Editing a nanobody against a bacterial CULT domain protein

The target is a CULT domain-containing protein from a Deltaproteobacteria bacterium, and the sequence used here may be just one domain of it. The site is built mostly from strands and loops, with a cluster of aromatic side chains bordered by aliphatic, polar and charged ones.

Target sequence: MLREDAQQAGGATRADADPVWRCASCGAEVARARDRIPLDGAATRAFVNPEGIEYVVAGFSEAAGCSEVSDPSPYWSWFPGCSWQVSLCRSCSAHLGWRFSGAARFYGLIVDRLTAP

Starting nanobody (VHH) sequence: QVQLVESGGGLVQAGGSLRLSCAASGRPLSTYDVGWFRQAQGKEREFVATIQSVDGSTYYTNSVKGRFTISRDDATNTVYLQMNSLKPEDTAIYYCAAGEGYGPQGGVDPEEYSYWGQGTQVTVSS

Every structure and binding outcome here comes from computation, not experiment. Residues are numbered sequentially along each chain, rather than by an antibody scheme.

In the starting model, the binder's CDR3 loop lies across the target's aromatic cluster, while CDR2 and nearby framework residues meet the stretch from target Ser67 to Tyr75. Each round edits the current lead, meaning the best design so far, which at first is the starting nanobody.

What does Asp109Glu, which lengthens an acidic side chain in CDR3, do to the complex?

Result: Predicted affinity is far lower. Binder Asp109 hydrogen bonds to target Tyr55 and His95, rests against that histidine and forms a salt bridge with target Arg113. With glutamate, the binder cannot be placed reliably. The charge is unchanged, which suggests that reach and geometry matter here. The edit is dropped.

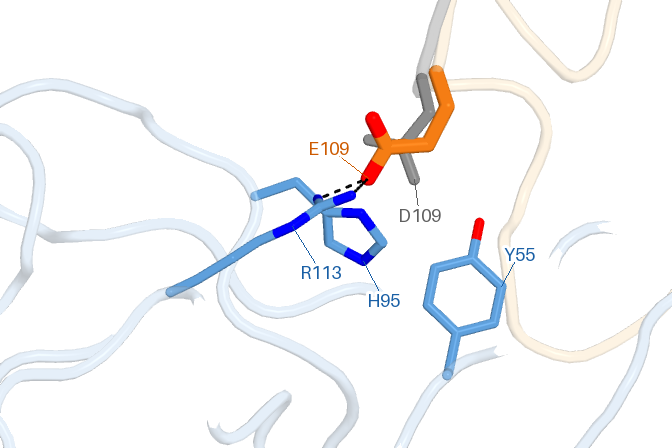
Asp109Glu near target Tyr55, His95 and Arg113, with the old side chain gray, the new one orange and target residues blue. The close-ups each come from a single predicted structure, whose polar contacts are dashed; some don't hold up in repeat predictions, and the text doesn't count them.

How does Asp55Val, an acidic-to-hydrophobic swap in CDR2, fare?

Result: It scores far below the current lead and is discarded. Binder Asp55 lies against target Tyr75, and the valine variant has no dependable bound model. That contact alone does not explain so large a loss.

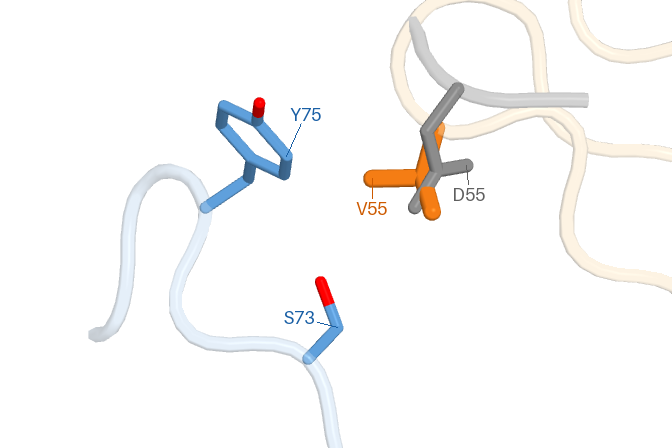
Asp55Val beside target Ser73 and Tyr75.

What happens when Val108Phe puts an aromatic ring into CDR3?

Result: Computed binding goes down sharply, so valine stays. Binder Val108 nestles against target Val86 and His95, whereas the variant's placement is uncertain. The ring may need more room than this spot offers.

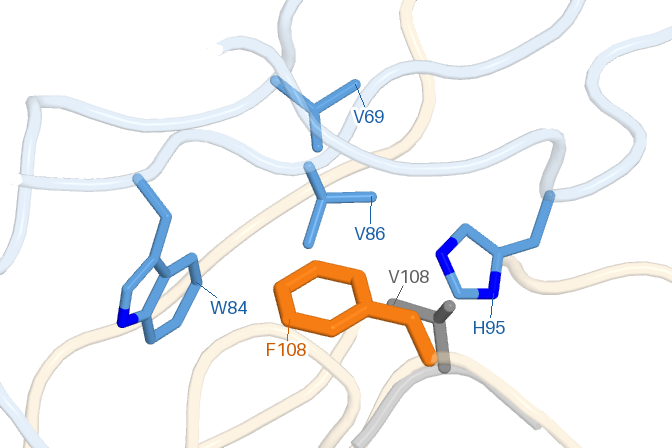
Val108Phe with target Val69, Trp84, Val86 and His95.

What is the joint effect of Tyr102Gly/Gln105Pro/Glu112Asp in CDR3?

Result: The set is predicted to stabilize the complex, and all three edits enter the current lead. Binder Tyr102 leans on target Pro50 and Trp76, which glycine only grazes. Pro105 keeps glutamine's contacts with target Asn49 and Tyr55, adding packing and a backbone hydrogen bond with target Trp98. Asp112 retains the hydrogen bond to target Tyr55 and gains one to Asn49. Binder Glu100 also comes to rest against target Glu51. The gains may outweigh the lost tyrosine packing, but no single edit can take the credit.

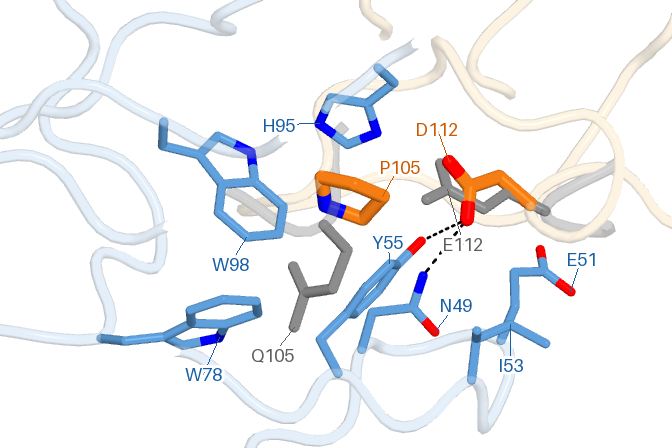
Gln105Pro/Glu112Asp among target residues including Asn49, Tyr55 and Trp98.

How does the complex respond to Gly99Ala, which adds a methyl group at the base of CDR3?

Result: The edit is computed to be strongly unfavorable and is left out. Binder Gly99 only brushes target Glu51, and the alanine variant yields no trustworthy arrangement. The contacts offer little explanation, though the loop may need glycine's small size or backbone freedom.

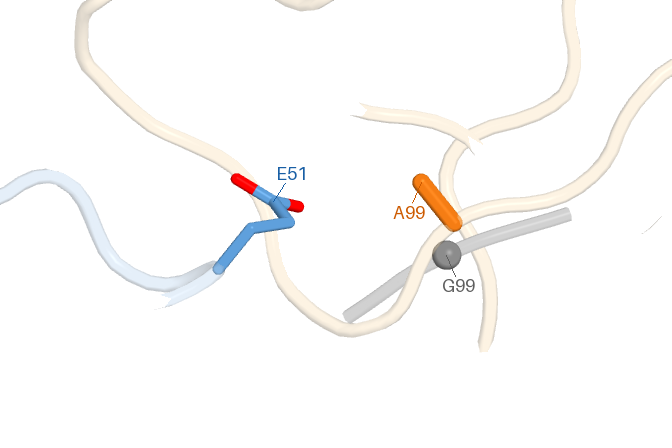
Gly99Ala next to target Glu51.

Where does Asp109Ile, which brings a branched hydrophobic residue to CDR3, rank?

Result: It scores far below the current lead, which stands. Isoleucine cannot reproduce aspartate's hydrogen bonds to target Tyr55 and His95 or its salt bridge to Arg113. That is a plausible reason why no convincing complex emerges.

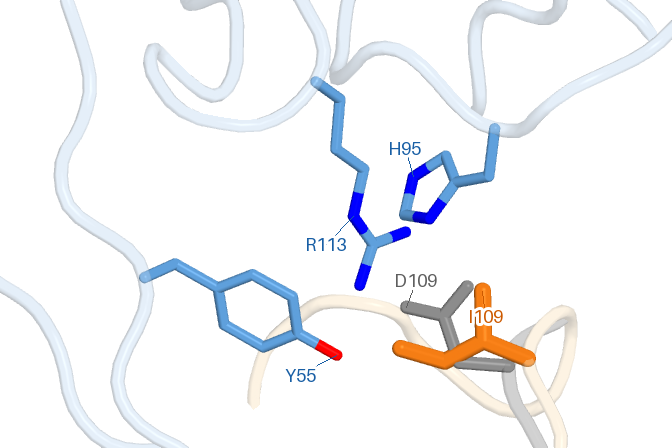
Asp109Ile laid onto the earlier design's pose, with target Tyr55, His95 and Arg113.

What comes of Tyr59Val, which shrinks a CDR2 side chain?

Result: Computed binding goes up, and Val59 is carried forward. In the current lead, binder Tyr59 touches target Val69, Ser70 and Val86. Valine keeps the first two, and a hydrogen bond from binder Thr61 to target Ser93 disappears. These losses do not account for the gain, although a compact residue might let the surfaces settle together more easily.

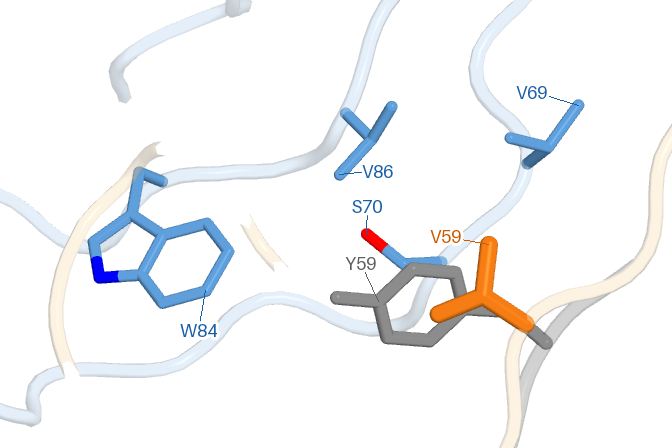
Tyr59Val facing target Val69, Ser70, Trp84 and Val86.

What does Pro105Leu change in CDR3?

Result: Predicted affinity is higher, and the edit joins the current lead. Binder Pro105 contacts target Asn49, Tyr55 and Trp98. Leucine instead sits among target Trp76, Trp78, Trp84, Trp98 and Phe100, with a backbone hydrogen bond to Trp98. Burying a nonpolar side chain among these rings probably supplies the benefit.

Other contacts shift too. Binder Pro104 gives up target Trp78 and Trp84, binder Glu100 leaves target Glu51, and binder Val59 now reaches target Val86.

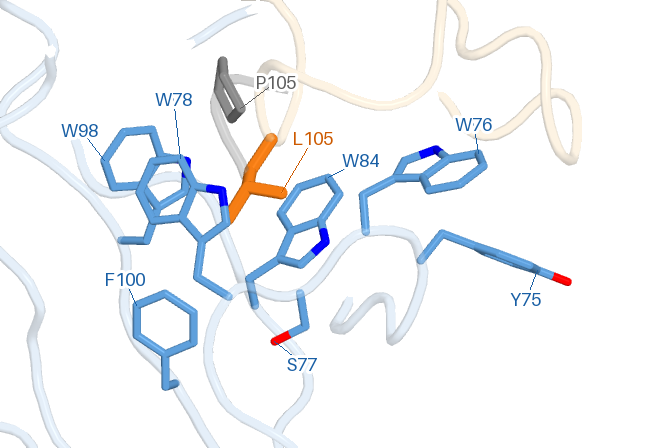
Pro105Leu with target residues including Trp76, Trp78, Trp84, Trp98 and Phe100.

How does the CDR3 combination Gly102Ser/Val108Gly/Ser114His compare?

Result: It is predicted to destabilize the complex greatly, and none of it is kept. Beforehand, binder Gly102 skims target Trp76, binder Val108 fits against target Val86 and His95, and binder Ser114 hydrogen bonds to target Glu51. The variant has no well-defined bound position. Losing the valine's packing or the serine's bond could be responsible, but the three effects cannot be separated.

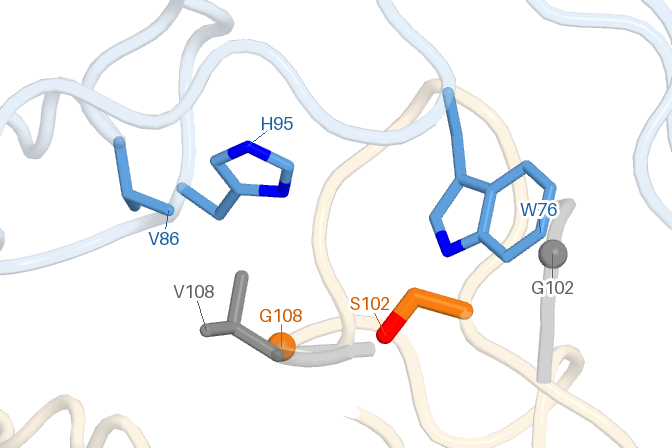
Gly102Ser/Val108Gly laid onto the earlier design's pose, with target Trp76, Val86 and His95.

What follows from Val59Phe in CDR2?

Result: Computed binding goes down steeply, so Val59 remains. Both side chains touch target Val69, Ser70 and Val86, leaving the difference unexplained by contacts. Since valine also scores above tyrosine here, this patch seems to prefer a compact residue to a ring.

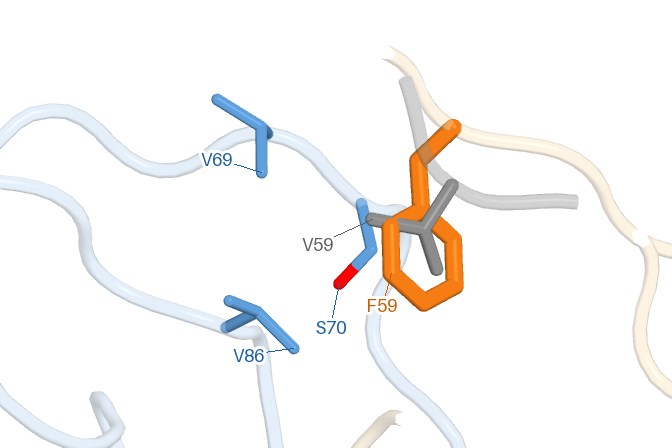
Val59Phe against target Val69, Ser70 and Val86.

What is the effect of Glu111Ala, which removes a charge from CDR3?

Result: Predicted affinity is lower, and the edit is set aside. Binder Glu111 lies along target Ile53 and forms a salt bridge with target Arg113. Alanine preserves the Ile53 contact but loses the charge pair, the likely cause of the decline.

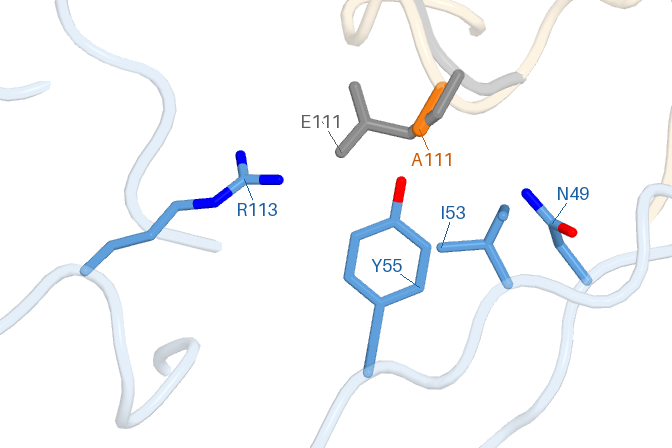
Glu111Ala near target Asn49, Ile53, Tyr55 and Arg113.

And what of Pro104Arg, which adds a charge to CDR3?

Result: The edit is computed to be favorable and becomes part of the current lead. By now binder Pro104 rests on target Pro50, with Leu105 occupying the aromatic cluster. Arginine keeps the Pro50 contact and adds a salt bridge to target Glu51. Its long chain and positive tip appear to suit these neighboring nonpolar and acidic residues.

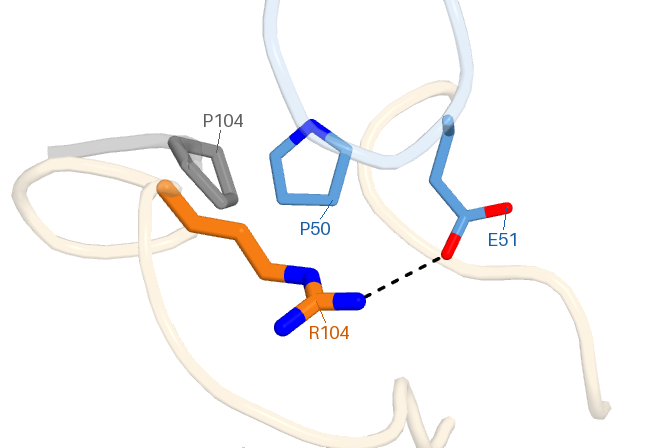
Pro104Arg beside target Pro50 and Glu51.

How does Glu111Arg, a charge reversal in CDR3, turn out?

Result: It scores below the current lead, so glutamate is retained. Arginine still touches target Ile53, but the salt bridge to target Arg113 gives way to two positive charges close together. Binder Asp109 also loses its hydrogen bond and packing with target His95, while binder Val54 gains contact with target Trp76. Together with the alanine round, this suggests that position 111 benefits from a negative charge.

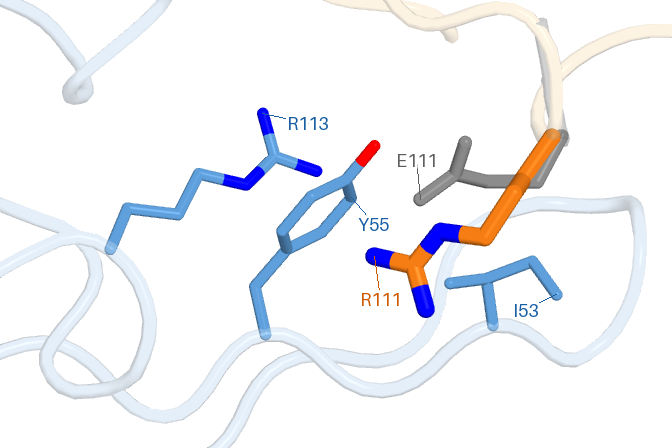
Glu111Arg with target Ile53, Tyr55 and Arg113.

What difference does Val108Ile, one extra carbon in CDR3, make?

Result: It is computed to be unfavorable and is not adopted. Isoleucine meets target Val86 and His95 just as valine does, but binder framework residue Phe47 loses contact with target Leu88. As with phenylalanine at 108, added bulk may disturb a close fit.

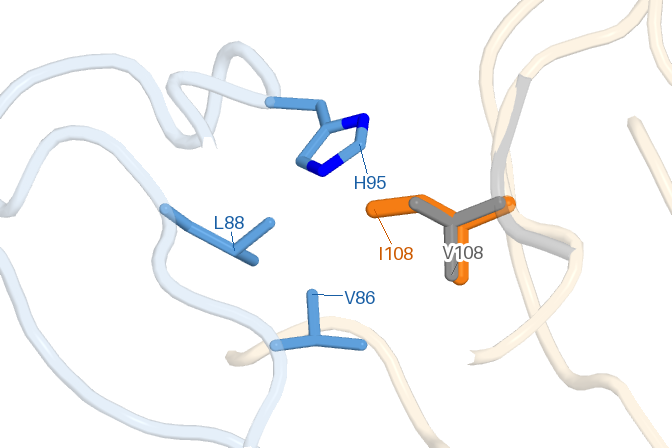
Val108Ile near target Val86, Leu88 and His95.

How does Asp109Tyr, which puts a polar aromatic residue in CDR3, perform?

Result: Predicted affinity is much lower, and aspartate stays. The variant cannot be positioned with confidence, so there is no reliable counterpart to aspartate's bonds with target Tyr55, His95 and Arg113. With glutamate and isoleucine also scoring far below aspartate, the site appears to need both a short side chain and a negative charge.

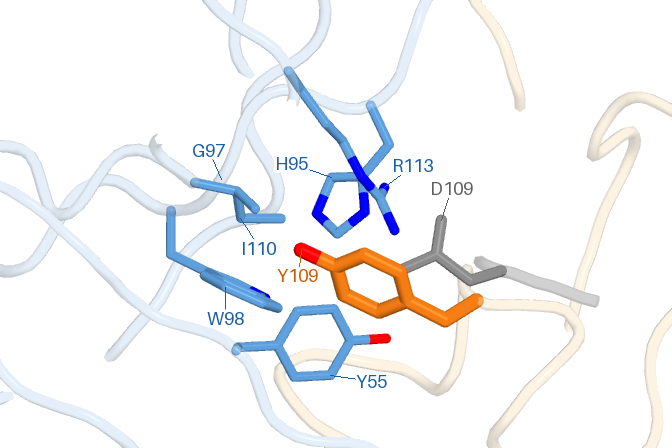
Asp109Tyr laid onto the earlier design's pose, with target residues including Tyr55, His95, Trp98 and Arg113.

What happens when Leu105Glu introduces an acid into CDR3?

Result: The edit is predicted to destabilize the complex severely and is rejected. Glutamate keeps leucine's contacts with target Trp78, Trp84 and Trp98, including the backbone hydrogen bond to Trp98, and adds hydrogen bonds to the side chain and backbone of Trp78. It loses target Trp76 and Phe100. The new bonds probably cannot repay the lost packing and the cost of taking a charge out of water.

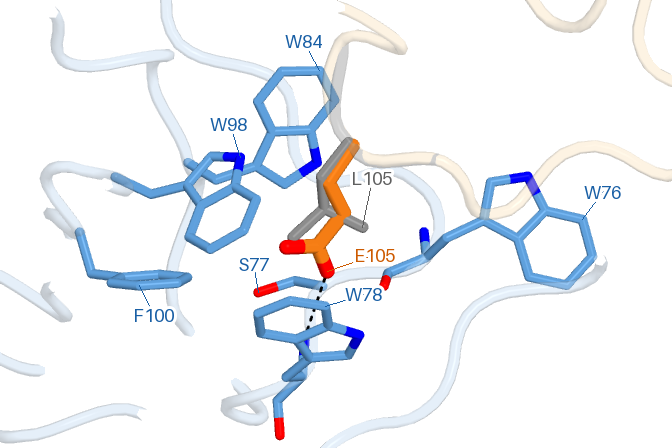
Leu105Glu among target Trp76, Ser77, Trp78, Trp84, Trp98 and Phe100.

The best design overall carries Tyr59Val/Tyr102Gly/Pro104Arg/Gln105Leu/Glu112Asp. It scores far above the starting nanobody, and its interface is predicted with confidence.

Final sequence: QVQLVESGGGLVQAGGSLRLSCAASGRPLSTYDVGWFRQAQGKEREFVATIQSVDGSTVYTNSVKGRFTISRDDATNTVYLQMNSLKPEDTAIYYCAAGEGGGRLGGVDPEDYSYWGQGTQVTVSS

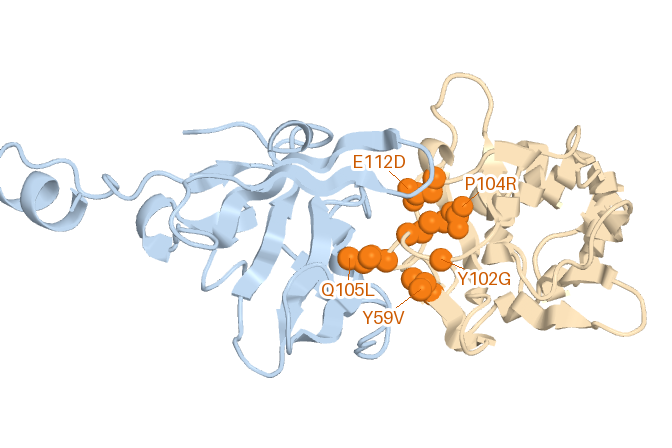
The whole final complex, with the target pale blue, the binder pale orange and side chains that differ from the start as orange spheres.

What does this target want from a binder? The predictions favor a CDR3 with a hydrophobic anchor surrounded by matched polar groups. Leucine at binder position 105 fills the cluster of target Trp76, Trp78, Trp84, Trp98 and Phe100. Aspartate at 109 links target Tyr55, His95 and Arg113, glutamate at 111 also pairs with Arg113, and arginine at 104 pairs with target Glu51. Binder Asp112 hydrogen bonds to target Asn49 and Tyr55, and binder Ser114 to target Glu51, though neither position is tested alone.

The predictions also favor compact valines at binder positions 59 and 108, both touching target Val86, and keeping binder Asp55 and Gly99, each tested against only one alternative. They argue against a charge buried at 105, rings at 59, extra bulk at 108, removing or reversing the charge at 111, and replacing Asp109, even with glutamate.